Client: The target is phosphoglycerate mutase from Enterobacteriaceae.

Target sequence: MRIYLVRHGETQWNAAGRVQGQLDSPVTARGIQQIAALCRALENEEIGCVVTSTLGRATLAAAQIAARFNCPVREDARLIERSFGGGDGNLYDEDLLCYGEPVAEVSQRAIAALLDISRLTTGNVCVVTHGHVIQSVVARLADNRHENFPRYAHDNGAYSVLDVTDNALTLVKWGIATHLLRI

Starting minibinder: VKLKRRNSARFLKEFYVVATGVDEIDEEVERAILQSFSDEEVEALLEHARNSSNPAYRRVAEAE

Consultant: Every structure and binding outcome here is a computational prediction, not a measurement.

Client: What does E41Y do in the binder's third helix?

Consultant: Glu41 rests against target Ala67 and forms a salt bridge with Arg68. The variant ranks worse than the starting design. Tyrosine hydrogen-bonds to Arg68 but cannot pair with its charge, which may explain the drop. Binder His48 also loses its hydrogen bond to the backbone of target Cys71.

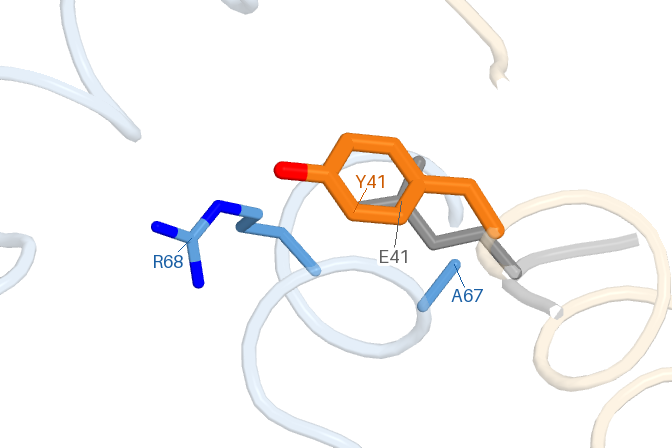
E41Y beside target Ala67 and Arg68, with the old side chain gray, the new one orange and target residues blue. In every panel, a dashed line is a polar contact in that particular model; the text goes by what most predictions agree on, which may be fewer bonds.

Client: What about A19E, A32F and H48Y together?

Consultant: Ala19, in helix 1, touches target Leu60; Ala32, in helix 2, touches target Ala29 and Ile32; His48 has that bond to Cys71. Predicted affinity decreases sharply, and the binder has no reliable placement. Phenylalanine may be too bulky for the space alanine fills, but any of the three could be responsible.

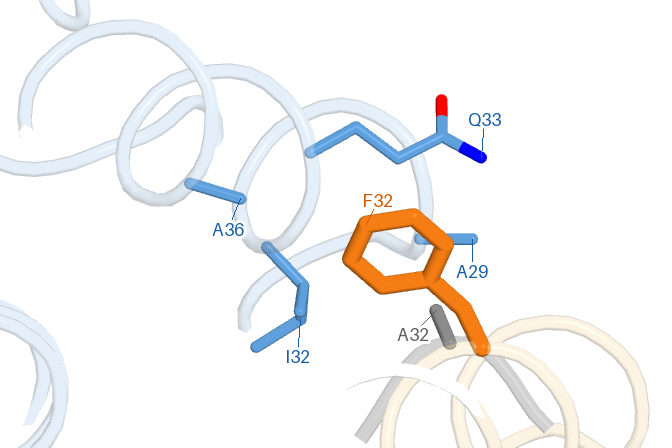
A32F laid onto the earlier design's pose, near target Ala29, Ile32, Gln33 and Ala36.

Client: And Y16K, in helix 1?

Consultant: Tyr16 hydrogen-bonds to the backbone of target Val27 and leans on Leu60. This is a far poorer predicted binder, with no trustworthy pose. Flexible, charged lysine probably cannot replace a ring that both covers a hydrophobic surface and positions a hydroxyl.

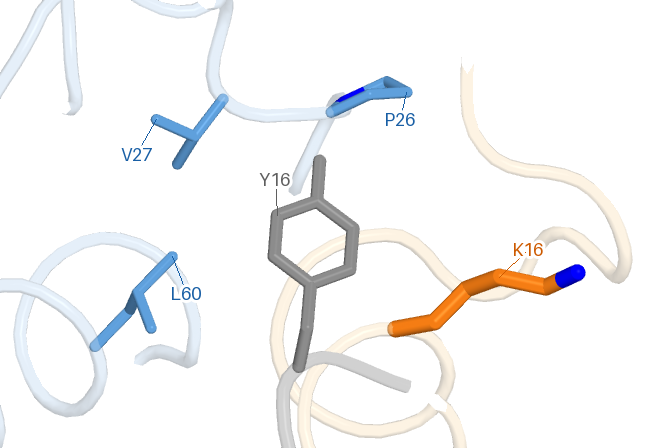
Y16K with target Pro26, Val27 and Leu60.

Client: Does E64Q, at the binder's C-terminus, change anything?

Consultant: Glu64 has no lasting contact with the target. The variant ranks about the same, so the starting design remains the running best. Glutamine makes no steady contact either, suggesting that this charge is too distant to matter.

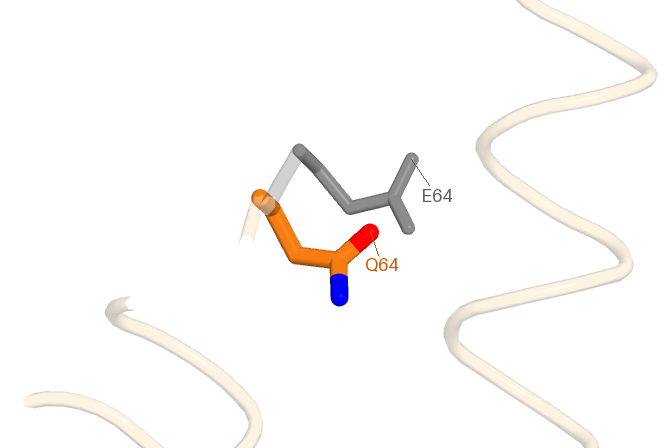
E64Q, with no target residue near enough to draw.

Client: How does I33L fare in helix 2?

Consultant: Ile33 sits against target Ile32. The mutation is predicted to stabilize the complex and is carried forward. Leucine touches the same residue, so the contacts alone don't explain the gain; its different branching may fit more comfortably or favor the helix.

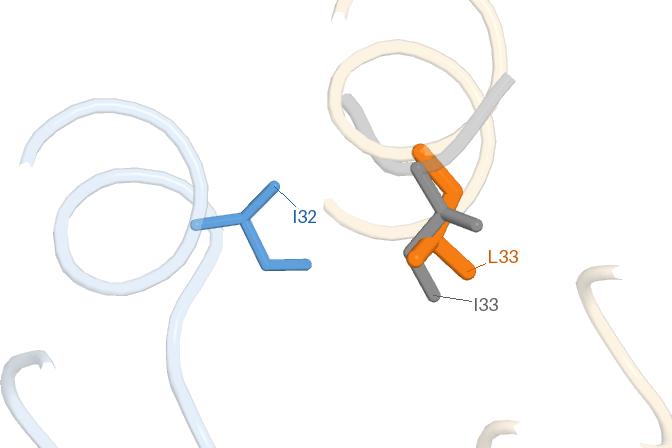
I33L next to target Ile32.

Client: Suppose we add A19Q, N51S, P55E and A56D.

Consultant: Ala19 touches target Leu60, while the other three, in helices 3 and 4, have no steady partner. The variant ranks worse than the running best. Gln19 keeps Leu60 and adds a hydrogen bond to target Thr59, and the others still make no steady contact. That leaves the loss unexplained, but shows that an extra hydrogen bond guarantees nothing.

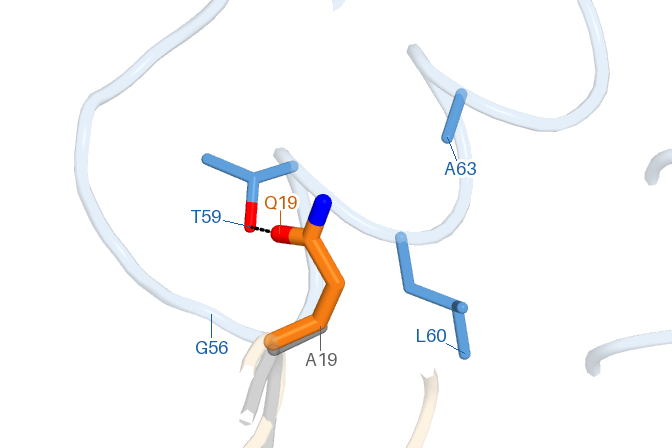
A19Q among target Gly56, Thr59, Leu60 and Ala63.

Client: What happens with Y16H?

Consultant: It replaces the tyrosine that spans target Val27 and Leu60. Predicted affinity decreases greatly, and no dependable pose emerges. Histidine is aromatic but shorter and more polar, so, taken with lysine, this suggests that the site favors tyrosine's combination of reach, ring and hydroxyl.

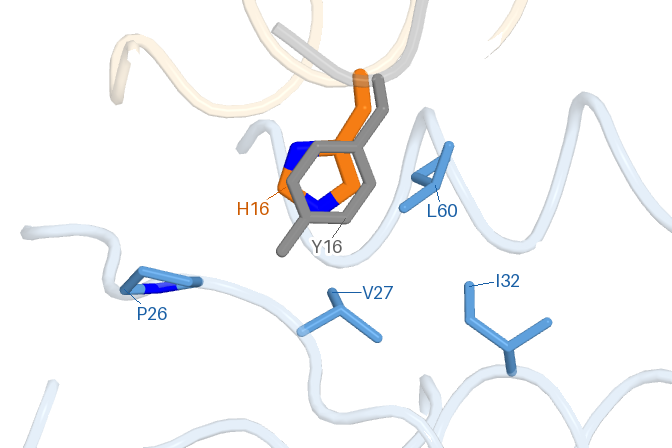
Y16H with target Pro26, Val27, Ile32 and Leu60.

Client: And A44N, in helix 3?

Consultant: Ala44 touches only target Ala67. The variant is a better predicted binder and becomes the running best. Asparagine keeps that contact, hydrogen-bonds to the Ala67 backbone and reaches target Asn70. Backbone carbonyls are often exposed near the end of a helix, as this one may be, which would suit an amide donor.

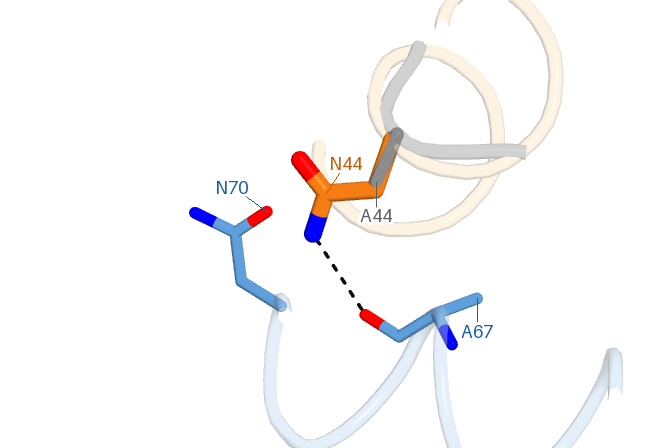
A44N beside target Ala67 and Asn70.

Client: What do F15D, V22L and N44D do together?

Consultant: Phe15, in helix 1, contacts target Ala63; loop residue Val22 meets target Pro26; Asn44 makes the backbone bond just described. The combination is predicted to destabilize the complex severely, leaving its arrangement uncertain. Aspartate puts charge by a nonpolar patch at binder position 15 and cannot donate a hydrogen bond at 44. Both are plausible costs, though neither is isolated.

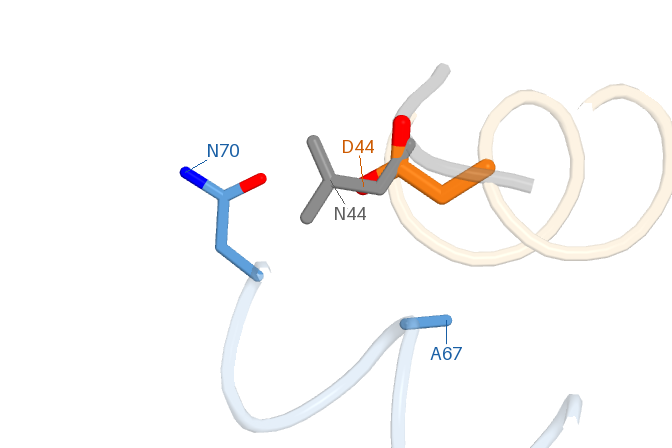
N44D beside target Ala67 and Asn70.

Client: How about T20H, S36V and E41D?

Consultant: Thr20, in helix 1, touches target Leu60. Ser36, in helix 2, now only grazes target Ile32, Ala36 and Gln64, and Glu41 meets target Ala67 and Arg68. Predicted affinity increases, and all three mutations are kept.

His20 hydrogen-bonds to target Asp24 and the Val27 backbone, and lies against Pro26, Val27 and Arg57. Val36 settles onto target Ile32 and Ala36, while Asp41 retains the salt bridge. Binder Tyr16 picks up Pro26 as Val22 lets it go. Histidine's polar ring seems well matched to this target loop, but the credit belongs to the group.

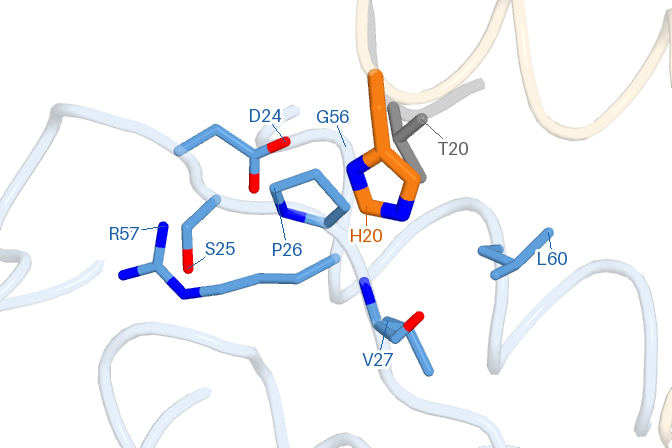
T20H with target residues including Asp24, Pro26, Val27 and Arg57.

Client: What follows from K4N, E28D, V36A and H48N?

Consultant: Lys4, in a loop, has no steady contact, and Glu28, in helix 2, touches target Ala29. Val36 meets target Ile32 and Ala36, and His48 bonds to the target's Cys71 backbone. This variant ranks better and takes over as the running best.

Asn48 preserves that bond and adds contacts with target Pro72 and Val73. Asp28 keeps Ala29, Asn4 remains unengaged, and binder Ala36 only brushes the target. Elsewhere, binder Tyr57 gains a hydrogen bond to target Thr59, while binder Ala19 and Leu45 lose packing. A compact amide may fit better at 48, though its share cannot be separated out.

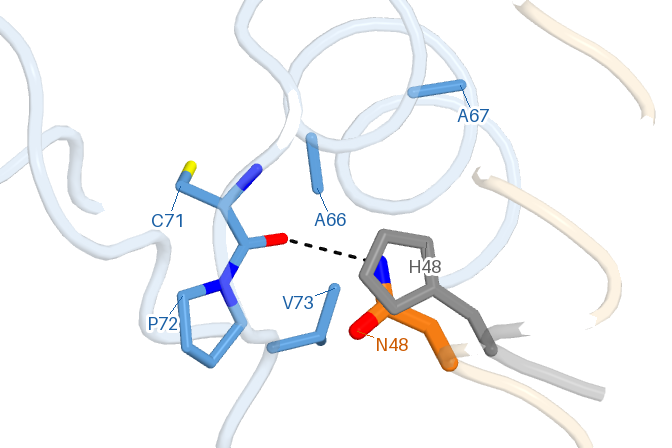
H48N near target Ala66, Ala67, Cys71, Pro72 and Val73.

Client: And H20W, L33M, F37L and D41L?

Consultant: His20 bonds to target Asp24 and Val27, and Leu33 touches target Ile32. Loop residue Phe37 covers target Gln64 and Ala67, and Asp41 lies against target Arg68. The variant ranks far worse.

Trp20 spreads across more of the target and bonds to the Ser25 backbone, but lacks histidine's hydrogen bonds. Met33 keeps Ile32, Leu37 scarcely reaches its partners, and Leu41 has no steady contact. Broader coverage apparently fails to offset the combined loss of polar contacts and aromatic packing.

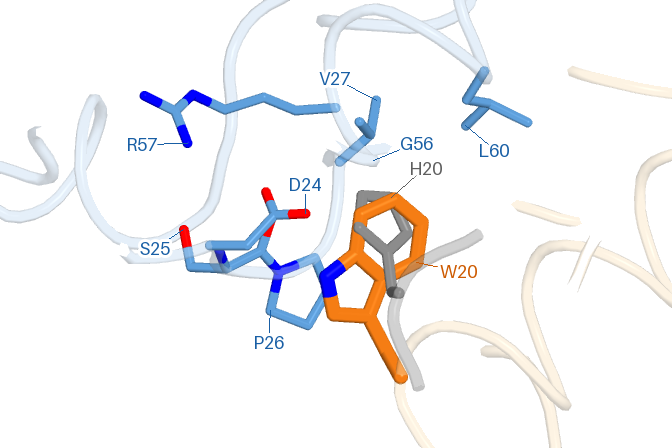
H20W with target Asp24 through Val27, Gly56, Arg57 and Leu60.

Client: What if Y16H comes with N44Y and L45I?

Consultant: Tyr16 now contacts target Pro26, Val27 and Leu60. Asn44 engages target Ala67 and Asn70, and neighboring Leu45 skims target Ala63 and Ala67. The result is a poorer predicted binder.

His16 loses the Val27 bond and hardly reaches Pro26 or Leu60. Tyr44 bonds to the backbone of Asn70 instead of Ala67, and Ile45 stays marginal. Y16H is the likeliest cause, given its effect alone, although here the binder still finds a pose.

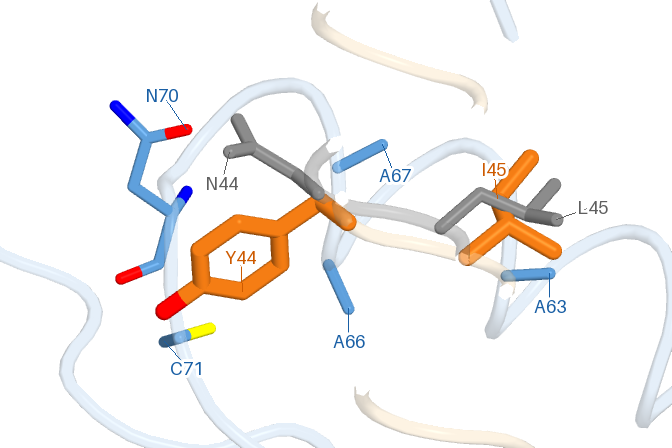
N44Y and L45I near target Ala63, Ala66, Ala67, Asn70 and Cys71.

Client: How do D28E, L33A and N48S compare?

Consultant: Asp28 touches target Ala29, Leu33 meets target Ile32, and Asn48 engages target Cys71 through Val73. These mutations are predicted to destabilize the complex. Glu28 keeps its contact, but Ala33 and Ser48 make only glancing ones, and the Cys71 bond disappears. Binder Phe15 and Asp41 lose packing too. The side chains at 33 and 48 may simply be too short.

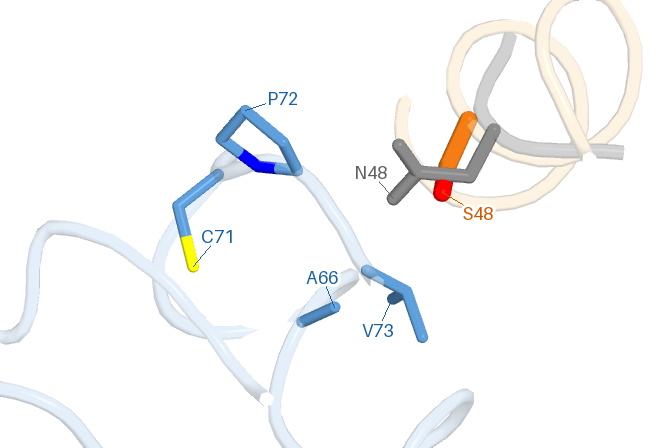
N48S near target Ala66, Cys71, Pro72 and Val73.

Client: What about S8R, A9E and S53E?

Consultant: Ser8 and Ala9, in helix 1, have no steady target contact, and loop residue Ser53 just brushes target Glu75. Predicted affinity is essentially unchanged, so the running best stands. Arg8 and Glu9 remain unengaged. Glu53 bonds to the Glu75 backbone but brings two negative charges together, effects that may cancel.

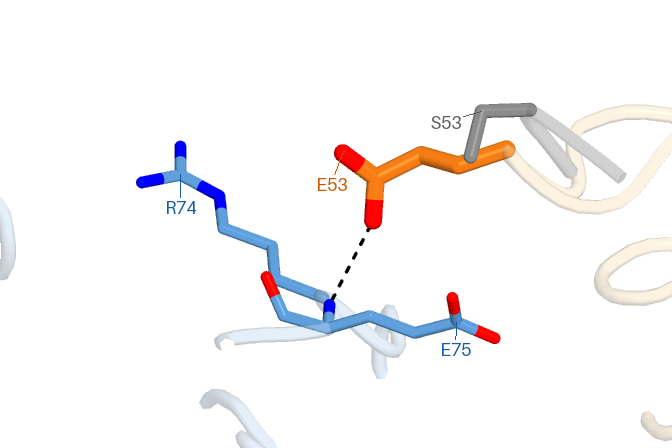
S53E beside target Arg74 and Glu75.

Client: Which design comes out best overall?

Consultant: The one carrying K4N, T20H, E28D, I33L, S36A, E41D, A44N and H48N. It is a far better predicted binder than the start, with a confidently modelled interface.

Its sequence: VKLNRRNSARFLKEFYVVAHGVDEIDEDVERALLQAFSDEDVENLLENARNSSNPAYRRVAEAE

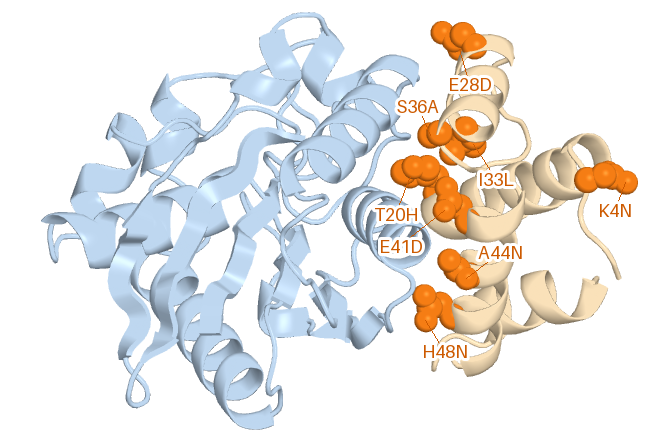
The whole final complex, with the target pale blue, the binder pale orange and side chains that differ from the start as orange spheres.

Client: So what does this target want from a binder?

Consultant: The predictions favor hydrophobic packing on the target's helices, flanked by hydrogen bonds, many of them to its backbone. On one side, binder Tyr16 and His20 hold the target loop from Asp24 to Val27. On the other, binder Asn44 and Asn48 offer amides to the backbones of target Ala67 and Cys71.

Between them, binder Phe15 covers target Leu60 and Ala63, and binder Phe37 covers target Gln64 and Ala67. The binder's nonpolar Val29, Ala32 and Leu33, with Asp28 alongside, fit around target Ala29 and Ile32. An acidic residue at binder position 41 appears to suit target Arg68, and binder Tyr57 adds a bond to target Thr59.

Single mutations give the clearest support for tyrosine at 16, leucine at 33 and asparagine at 44, and argue against tyrosine at 41. Grouped mutations suggest, less firmly, avoiding charge at 15, bulk at 32, tryptophan at 20, leucine at 37 or 41, and very short side chains at 33 or 48.